The target was thioredoxin from Eimeriidae.

Target sequence: MPSQLVKSAQEYDAATQEGTVVVTFFATWNGPSRQIKPFVEEQSNKKEYANFKFVQVDADECPELTEREDVSSMPTLKIYKNGKCIQNLAGANVNTVSECLKKLIQAN

Starting minibinder: SIADLEREALGLIAELEGLPAKRDAMFRAFAAQVRRERELVKRNSGPEEYEEFLEEAIRFLRFLRALQRANARRAAAQ

Here is the predicted structure of the unmutated complex.
């Protein structure tokens, strides 16, 4: 399922309210963010993650949300389950994201 | 020019890294990360890629500065 680009705190809150939601905070100036964005999009379309909702936040567009969520490095991955943030990976990369998603599947 | 963009980016980085308040830790952290990325991109990229990086970084840093200034005004009113 294609990822949702969130552009406001209101959209973010609505998007993370229910289910298992994988959030990626990214910044366009950041090399690792440019690598992780297409990787996460590829993962979002895999059958094993069909029950997960993938959300992306452009920190350049939503600095207030980035501050509110206590994000201080790029990229950062957050996992929500039924509105509760259960995972926070500062400085995420392809390997840490892949491992996190695999563990999330095993717990479900 | 690349020189003009570089001067603006380094100025914004220095301004944000120099913020003294505890509440500004996020701004200092992001500025430091942009500084490290700038060094890598300048060393490892051609001029077109470096120019594009500088433009994107300046946009991000300007947003951070605007947010920091708004936060500082809010804190002073309390």
């Amino acid at each position: 399922m294609p990822s949702q680009l969130v552009k406001s705190a209101q959209e973010y809150d609505a998007a993370t309210q229910e289910g298992t939601v994988v959030v990626t905070f990214f910044a366009t100036w950041n090399g690792p963010s440019r690598q992780i964005k297409p990787f996460v999009e590829e993962q979002s379309n895999k059958k094993e993650y069909a029950n997960f909702k993938f959300v992306q936040v452009d920190a350049d567009e939503c600095p207030e949300l980035t501050e509110r969520e206590d994000v201080s490095s790029m990229p950062t991955l957050k996992i929500y389950k039924n509105g509760k943030c259960i995972q926070n990976l500062a400085g995420a990369n392809v390997n840490t994201v892949s491992e996190c998603l695999k563990k999330l599947i095993q717990a479900n | 020019s690349i020189a003009d963009l570089e001067r603006e980016a380094l100025g914004l980085i220095a301004e944000l890294e120099g913020l003294p308040a505890k509440r500004d830790a996020m701004f200092r952290a992001f500025a430091a990360q942009v500084r490290r990325e700038r060094e890598l991109v300048k060393r490892n990229s051609g001029p077109e890629e470096y120019e594009e990086f500088l433009e994107e970084a300046i946009r991000f840093l300007r947003f951070l500065r605007a947010l920091q200034r708004a936060n500082a005004r809010r804190a002073a009113a309390q």

All structures and outcomes here were predicted by computation, not measured.

A57->F, in the binder's third helix, was disfavored by the calculation. A57 had only grazed target W29, and the phenylalanine could not be placed with confidence. A large ring may not have fitted the space beside the tryptophan. The starting sequence remained the working design.

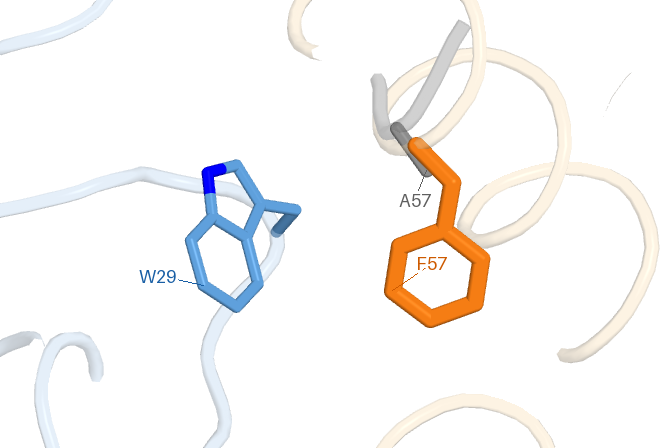
Binder A57->F beside target W29, with the old side chain in gray, the new one in orange and the target in blue. In every panel, a dashed line is a polar contact in that particular model; the text follows the consensus of the predictions, so the two can differ.

F53->G, a turn earlier on the same helix, was predicted to impair binding. F53 had rested against target W29, and the variant gave no reliable pose. Glycine has no side chain to replace that ring and also tends to loosen a helix, so either effect could have contributed. F53 was kept.

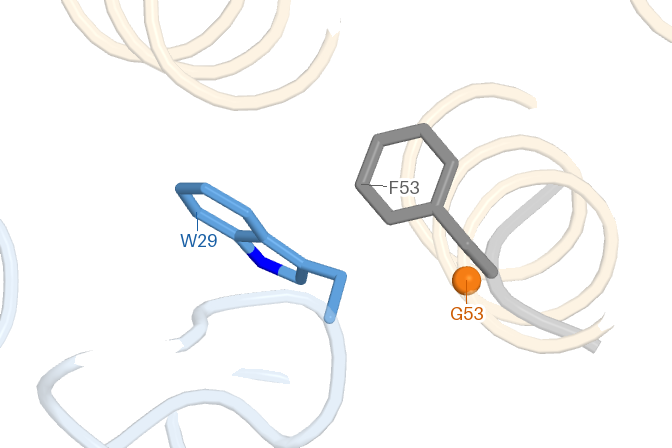
Binder F53->G beside target W29.

Predicted affinity fell with E37->D, in the second helix. E37 had lain against target W29 while hydrogen bonding to the backbone of target G31. The position of the aspartate was uncertain. Because it keeps the charge but is one carbon shorter, the result suggested that reach mattered here and that a negative charge alone was not enough.

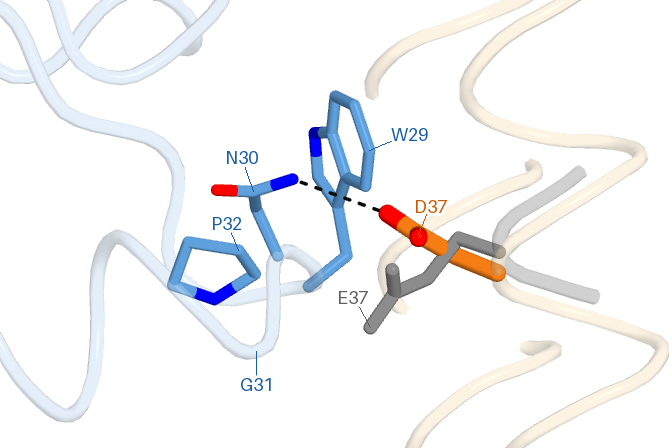
Binder E37->D with target W29, N30, G31 and P32.

N71->Y, late in the third helix, was predicted to be harmful. The small amide of N71 had made a hydrogen bond to target E67. Tyrosine can also donate one, but from the far end of a bulky ring, which may have put it out of register. No dependable pose was available to check this, and the substitution was dropped.

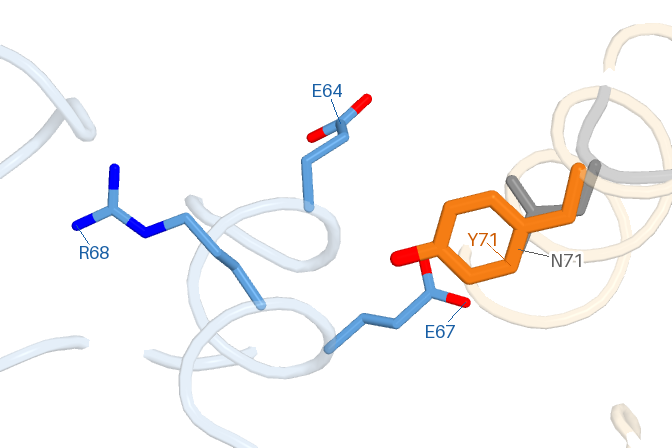
Binder N71->Y, laid onto the earlier design's pose, with target E64, E67 and R68.

The calculation disfavored E37->L. Leucine could in principle have covered target W29 as the glutamate's carbon chain had, but its side chain cannot hydrogen bond to the backbone of target G31. Its placement was unresolved. Together with the aspartate result, this suggested that binder position 37 needed both length and a polar tip.

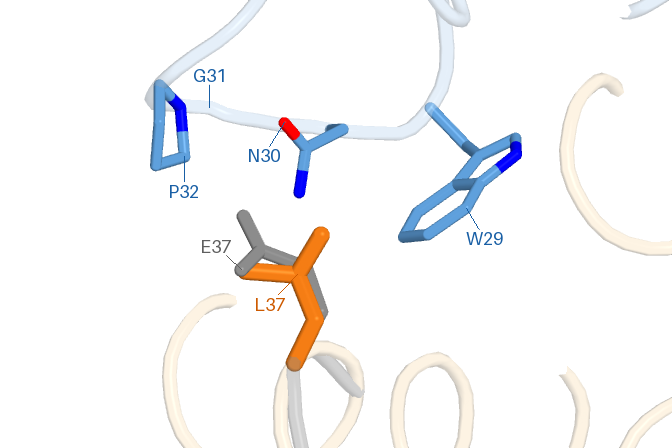
Binder E37->L, overlaid on the earlier design's pose, with target W29, N30, G31 and P32.

With E56->L, in the third helix, predicted affinity rose. The leucine lay against target T28 and W29, just as the glutamate had, and binder E37 gained a contact with target N30. A nonpolar side chain probably suited the threonine methyl and the tryptophan ring better than a carboxylate, which is costly to shield from water. This variant became the working design.

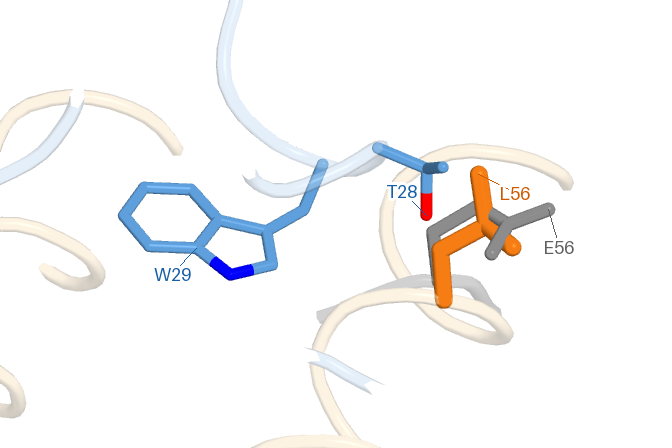
Binder E56->L with target T28 and W29.

E37->W and L56->F, made together, were strongly disfavored. Binder E37 had touched target W29 and N30 and bonded to the G31 backbone, while binder L56 had covered target T28 and W29. Neither replacement could be located reliably. Crowding around the target tryptophan and loss of the backbone bond were both plausible, but the two substitutions could not be judged separately. Neither was kept.

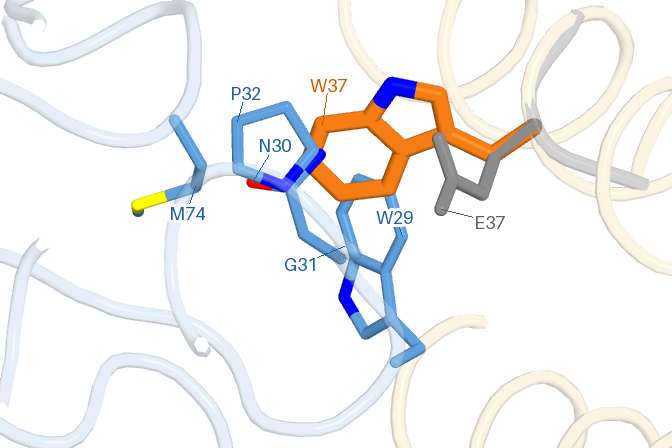
Binder E37->W, laid onto the earlier design's pose, with target W29, N30, G31, P32 and M74.

The third-helix pair F63->L and L67->A was predicted to impair binding. Binder F63 had contacted target D60 and P63, and binder L67 had lain along target P63, E64 and E67. The variant's binding geometry was uncertain. Both side chains became smaller, which may have left the surface around the target proline less well covered, though either change could have been responsible. The working design stayed as it was.

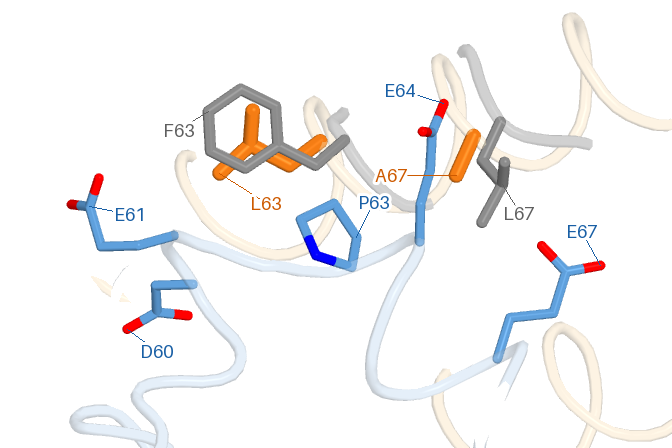
Binder F63->L and L67->A with target D60, E61, P63, E64 and E67.

Predicted affinity fell sharply with Q33->R, in the second helix. Q33 had fitted against target W29 and S73 and hydrogen bonded to the backbone of target M74. No trustworthy pose emerged for the arginine. A backbone partner has little freedom to adjust, so a longer, charged side chain may have been unable to reproduce the amide's geometry.

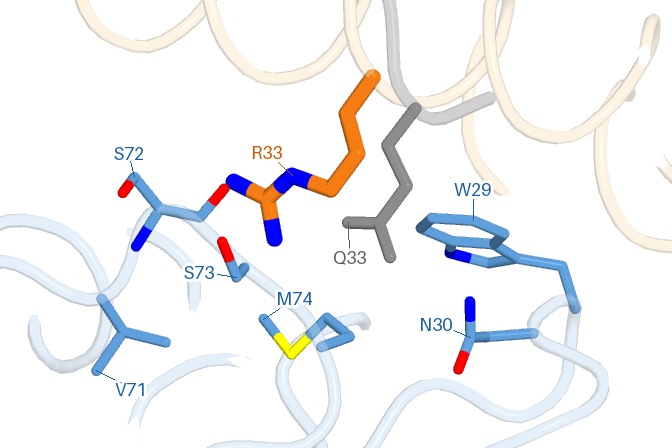
Binder Q33->R with target W29, N30 and V71 through M74.

Q33->M was predicted to be very harmful. Methionine is close to glutamine in size and might have filled the space by target W29 and S73, but it lacks the amide that bonded to the target M74 backbone. Although its placement was uncertain, the result pointed to that hydrogen bond as an important part of what glutamine supplied. Q33 was retained.

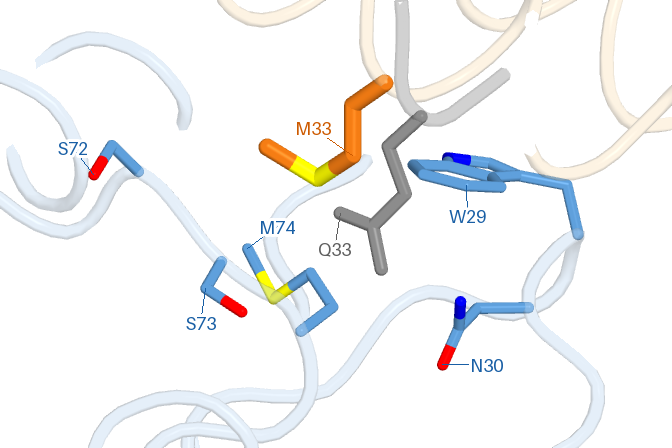
Binder Q33->M with target W29, N30, S72, S73 and M74.

The calculation strongly disfavored E37->V combined with L56->K. Neither new residue had a well-defined position. Valine could not have replaced the glutamate's bond to the target G31 backbone, and its branched shape is a poor fit for helices. Lysine put a charge back where leucine had met target T28 and W29. Either or both may have caused the loss, and the pair was set aside.

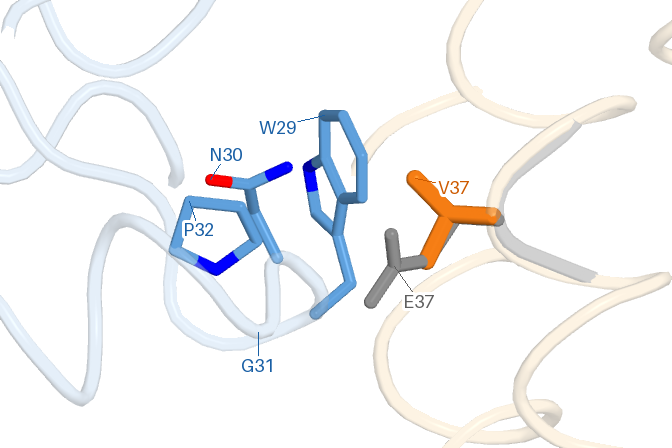
Binder E37->V, superimposed on the earlier design's pose, with target W29, N30, G31 and P32.

L56->H with F60->T, on neighboring turns of the third helix, was predicted to impair binding greatly. Binder F60 had spanned target W29, A59 and D60, next to the leucine on target T28 and W29. The variant could not be docked with confidence. Making both positions more polar, and one much smaller, probably eroded the nonpolar cover around the target tryptophan, though the share of each was unknown. L56 and F60 stayed.

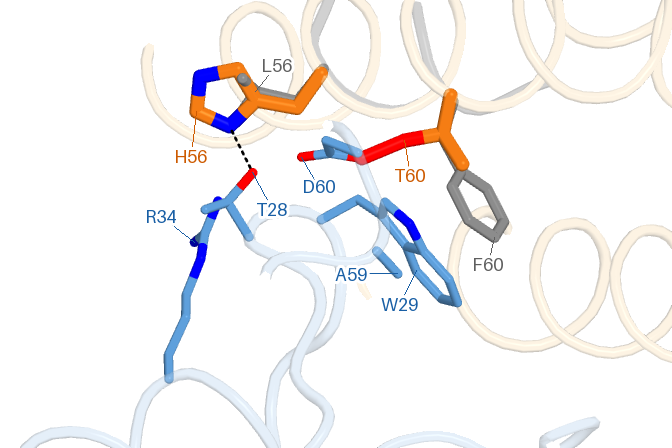
Binder L56->H and F60->T with target T28, W29, R34, A59 and D60.

F30->Y, in the second helix, lowered predicted affinity. F30 had nestled against target T66 and the loop from V71 to M74. Tyrosine adds only a hydroxyl, but a closely fitted site may have offered that group neither room nor a hydrogen-bond partner. Without a reliable pose this remained an inference, and F30 was kept.

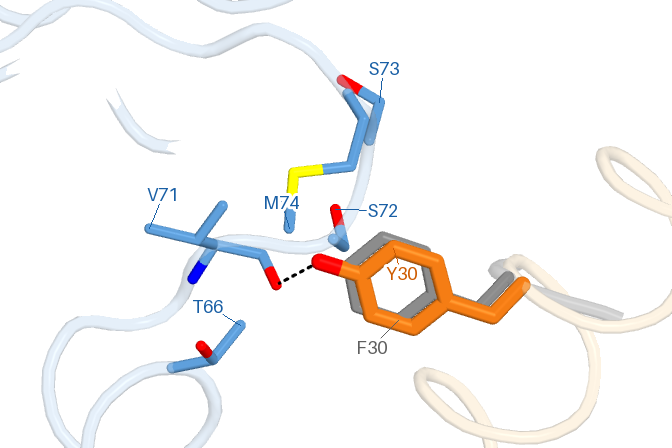
Binder F30->Y with target T66, V71, S72, S73 and M74.

F63->R, in the third helix, was strongly favored by the calculation. The phenylalanine had simply leaned on target D60 and P63. The arginine kept contact with target D60, hydrogen bonded to its backbone, and formed salt bridges with target D60 and E61. A long, positively charged side chain appeared to match this acidic loop much better than a nonpolar ring. R63 joined L56 in the working design.

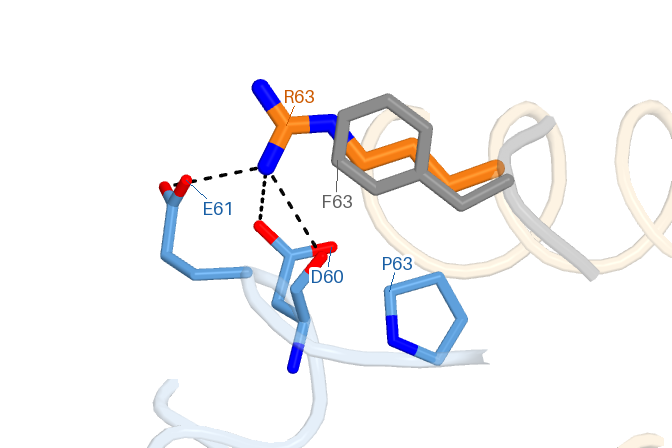
Binder F63->R with target D60, E61 and P63.

M26->N in the second helix and R59->Y in the third were together predicted to be helpful. Binder M26 had touched target E67 and S72; the asparagine stayed against S72 and hydrogen bonded to target E67 and D70. Binder R59 had formed a salt bridge with target D60, whereas the tyrosine lay against target D60 and E61 and hydrogen bonded to E61.

Their neighbors adjusted as well. Binder F27 came against target E67, binder R63 shifted its packing from target D60 to P63, and binder N71 lost its hydrogen bond to target E67. Both new residues offered hydrogen-bond donors to acidic side chains, which may explain the gain, but neither could be credited alone. Both were carried into the working design.

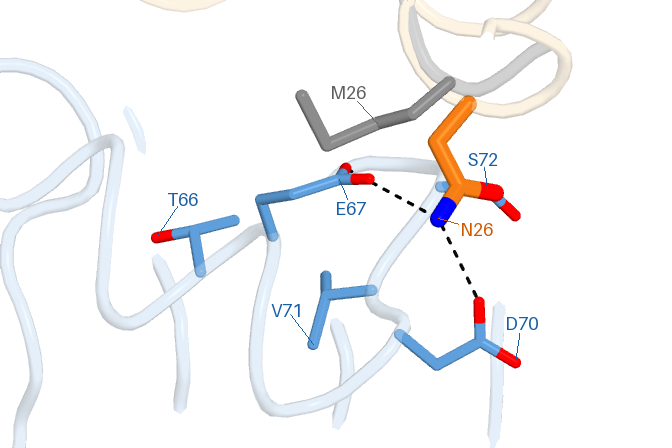
Binder M26->N with target T66, E67, D70, V71 and S72.

Q33->H brought a large fall in predicted affinity. The glutamine had still been touching target W29 and S73 and bonding to the M74 backbone, and the histidine had no secure placement. Histidine can form hydrogen bonds, but its rigid ring probably could not present them where the flexible amide did. As with arginine and methionine, the substitution was not kept.

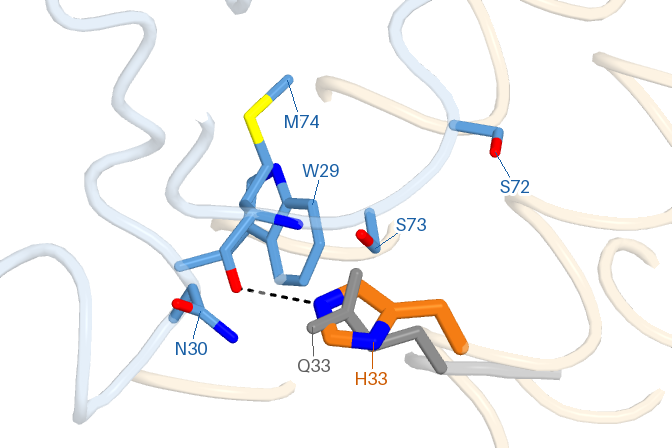
Binder Q33->H with target W29, N30, S72, S73 and M74.

L67->H, in the third helix, was disfavored. The histidine kept the leucine's contacts with target P63, E64 and E67 and added a hydrogen bond to E67, to which binder N71 also bonded again. Meanwhile, binder N26 traded its bonds to target E67 and D70 for one to the target V71 backbone, and binder R63 lost contact with target P63. These mixed changes did not clearly explain the outcome, although the histidine may have competed with binder N26 for target E67. L67 was retained.

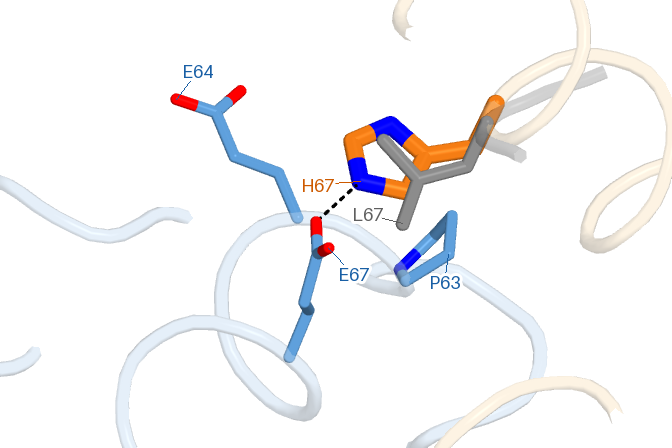
Binder L67->H with target P63, E64 and E67.

The best design overall carried M26->N, E56->L, R59->Y and F63->R. It was predicted to bind far better than the starting design, and its interface was modelled with confidence.

Final sequence: SIADLEREALGLIAELEGLPAKRDANFRAFAAQVRRERELVKRNSGPEEYEEFLELAIYFLRRLRALQRANARRAAAQ

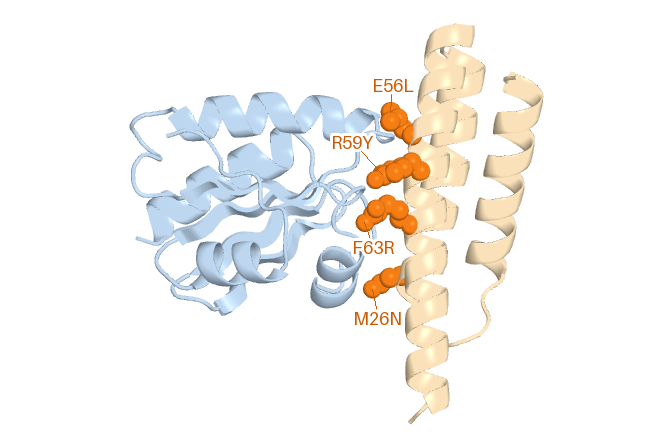
The whole final complex, with the target in pale blue, the binder in pale orange and the side chains that differ from the start as orange spheres.

Overall, the predictions favored a binder that surrounded target W29 with nonpolar surface. Binder V34, F53, L56 and F60 supplied it, with leucine preferred to glutamate at position 56 and alanine to phenylalanine at 57. Beside this patch, binder Q33 and E37 reached the target backbone at M74 and G31, and every replacement tried at either position was disfavored, especially at 33. Phenylalanine was preferred to tyrosine at binder position 30, against the target's V71 to M74 loop, and leucine to histidine at 67, against the helix bearing target P63.

Along the target's acidic surface, the predictions favored hydrogen-bond donors in particular places. The clearest single gain came from arginine at binder position 63, near target D60 and E61. It formed salt bridges when introduced, while in the final model it bonded to the target E61 backbone and rested on target P63. Binder N26, facing target E67 and D70, and binder Y59, facing target D60 and E61, were favored as a pair. The calculations argued against altering the backbone-binding side chains, stripping nonpolar cover from target W29, or adding bulky rings at binder positions 57 and 71. An extra hydrogen bond did not by itself ensure a predicted gain.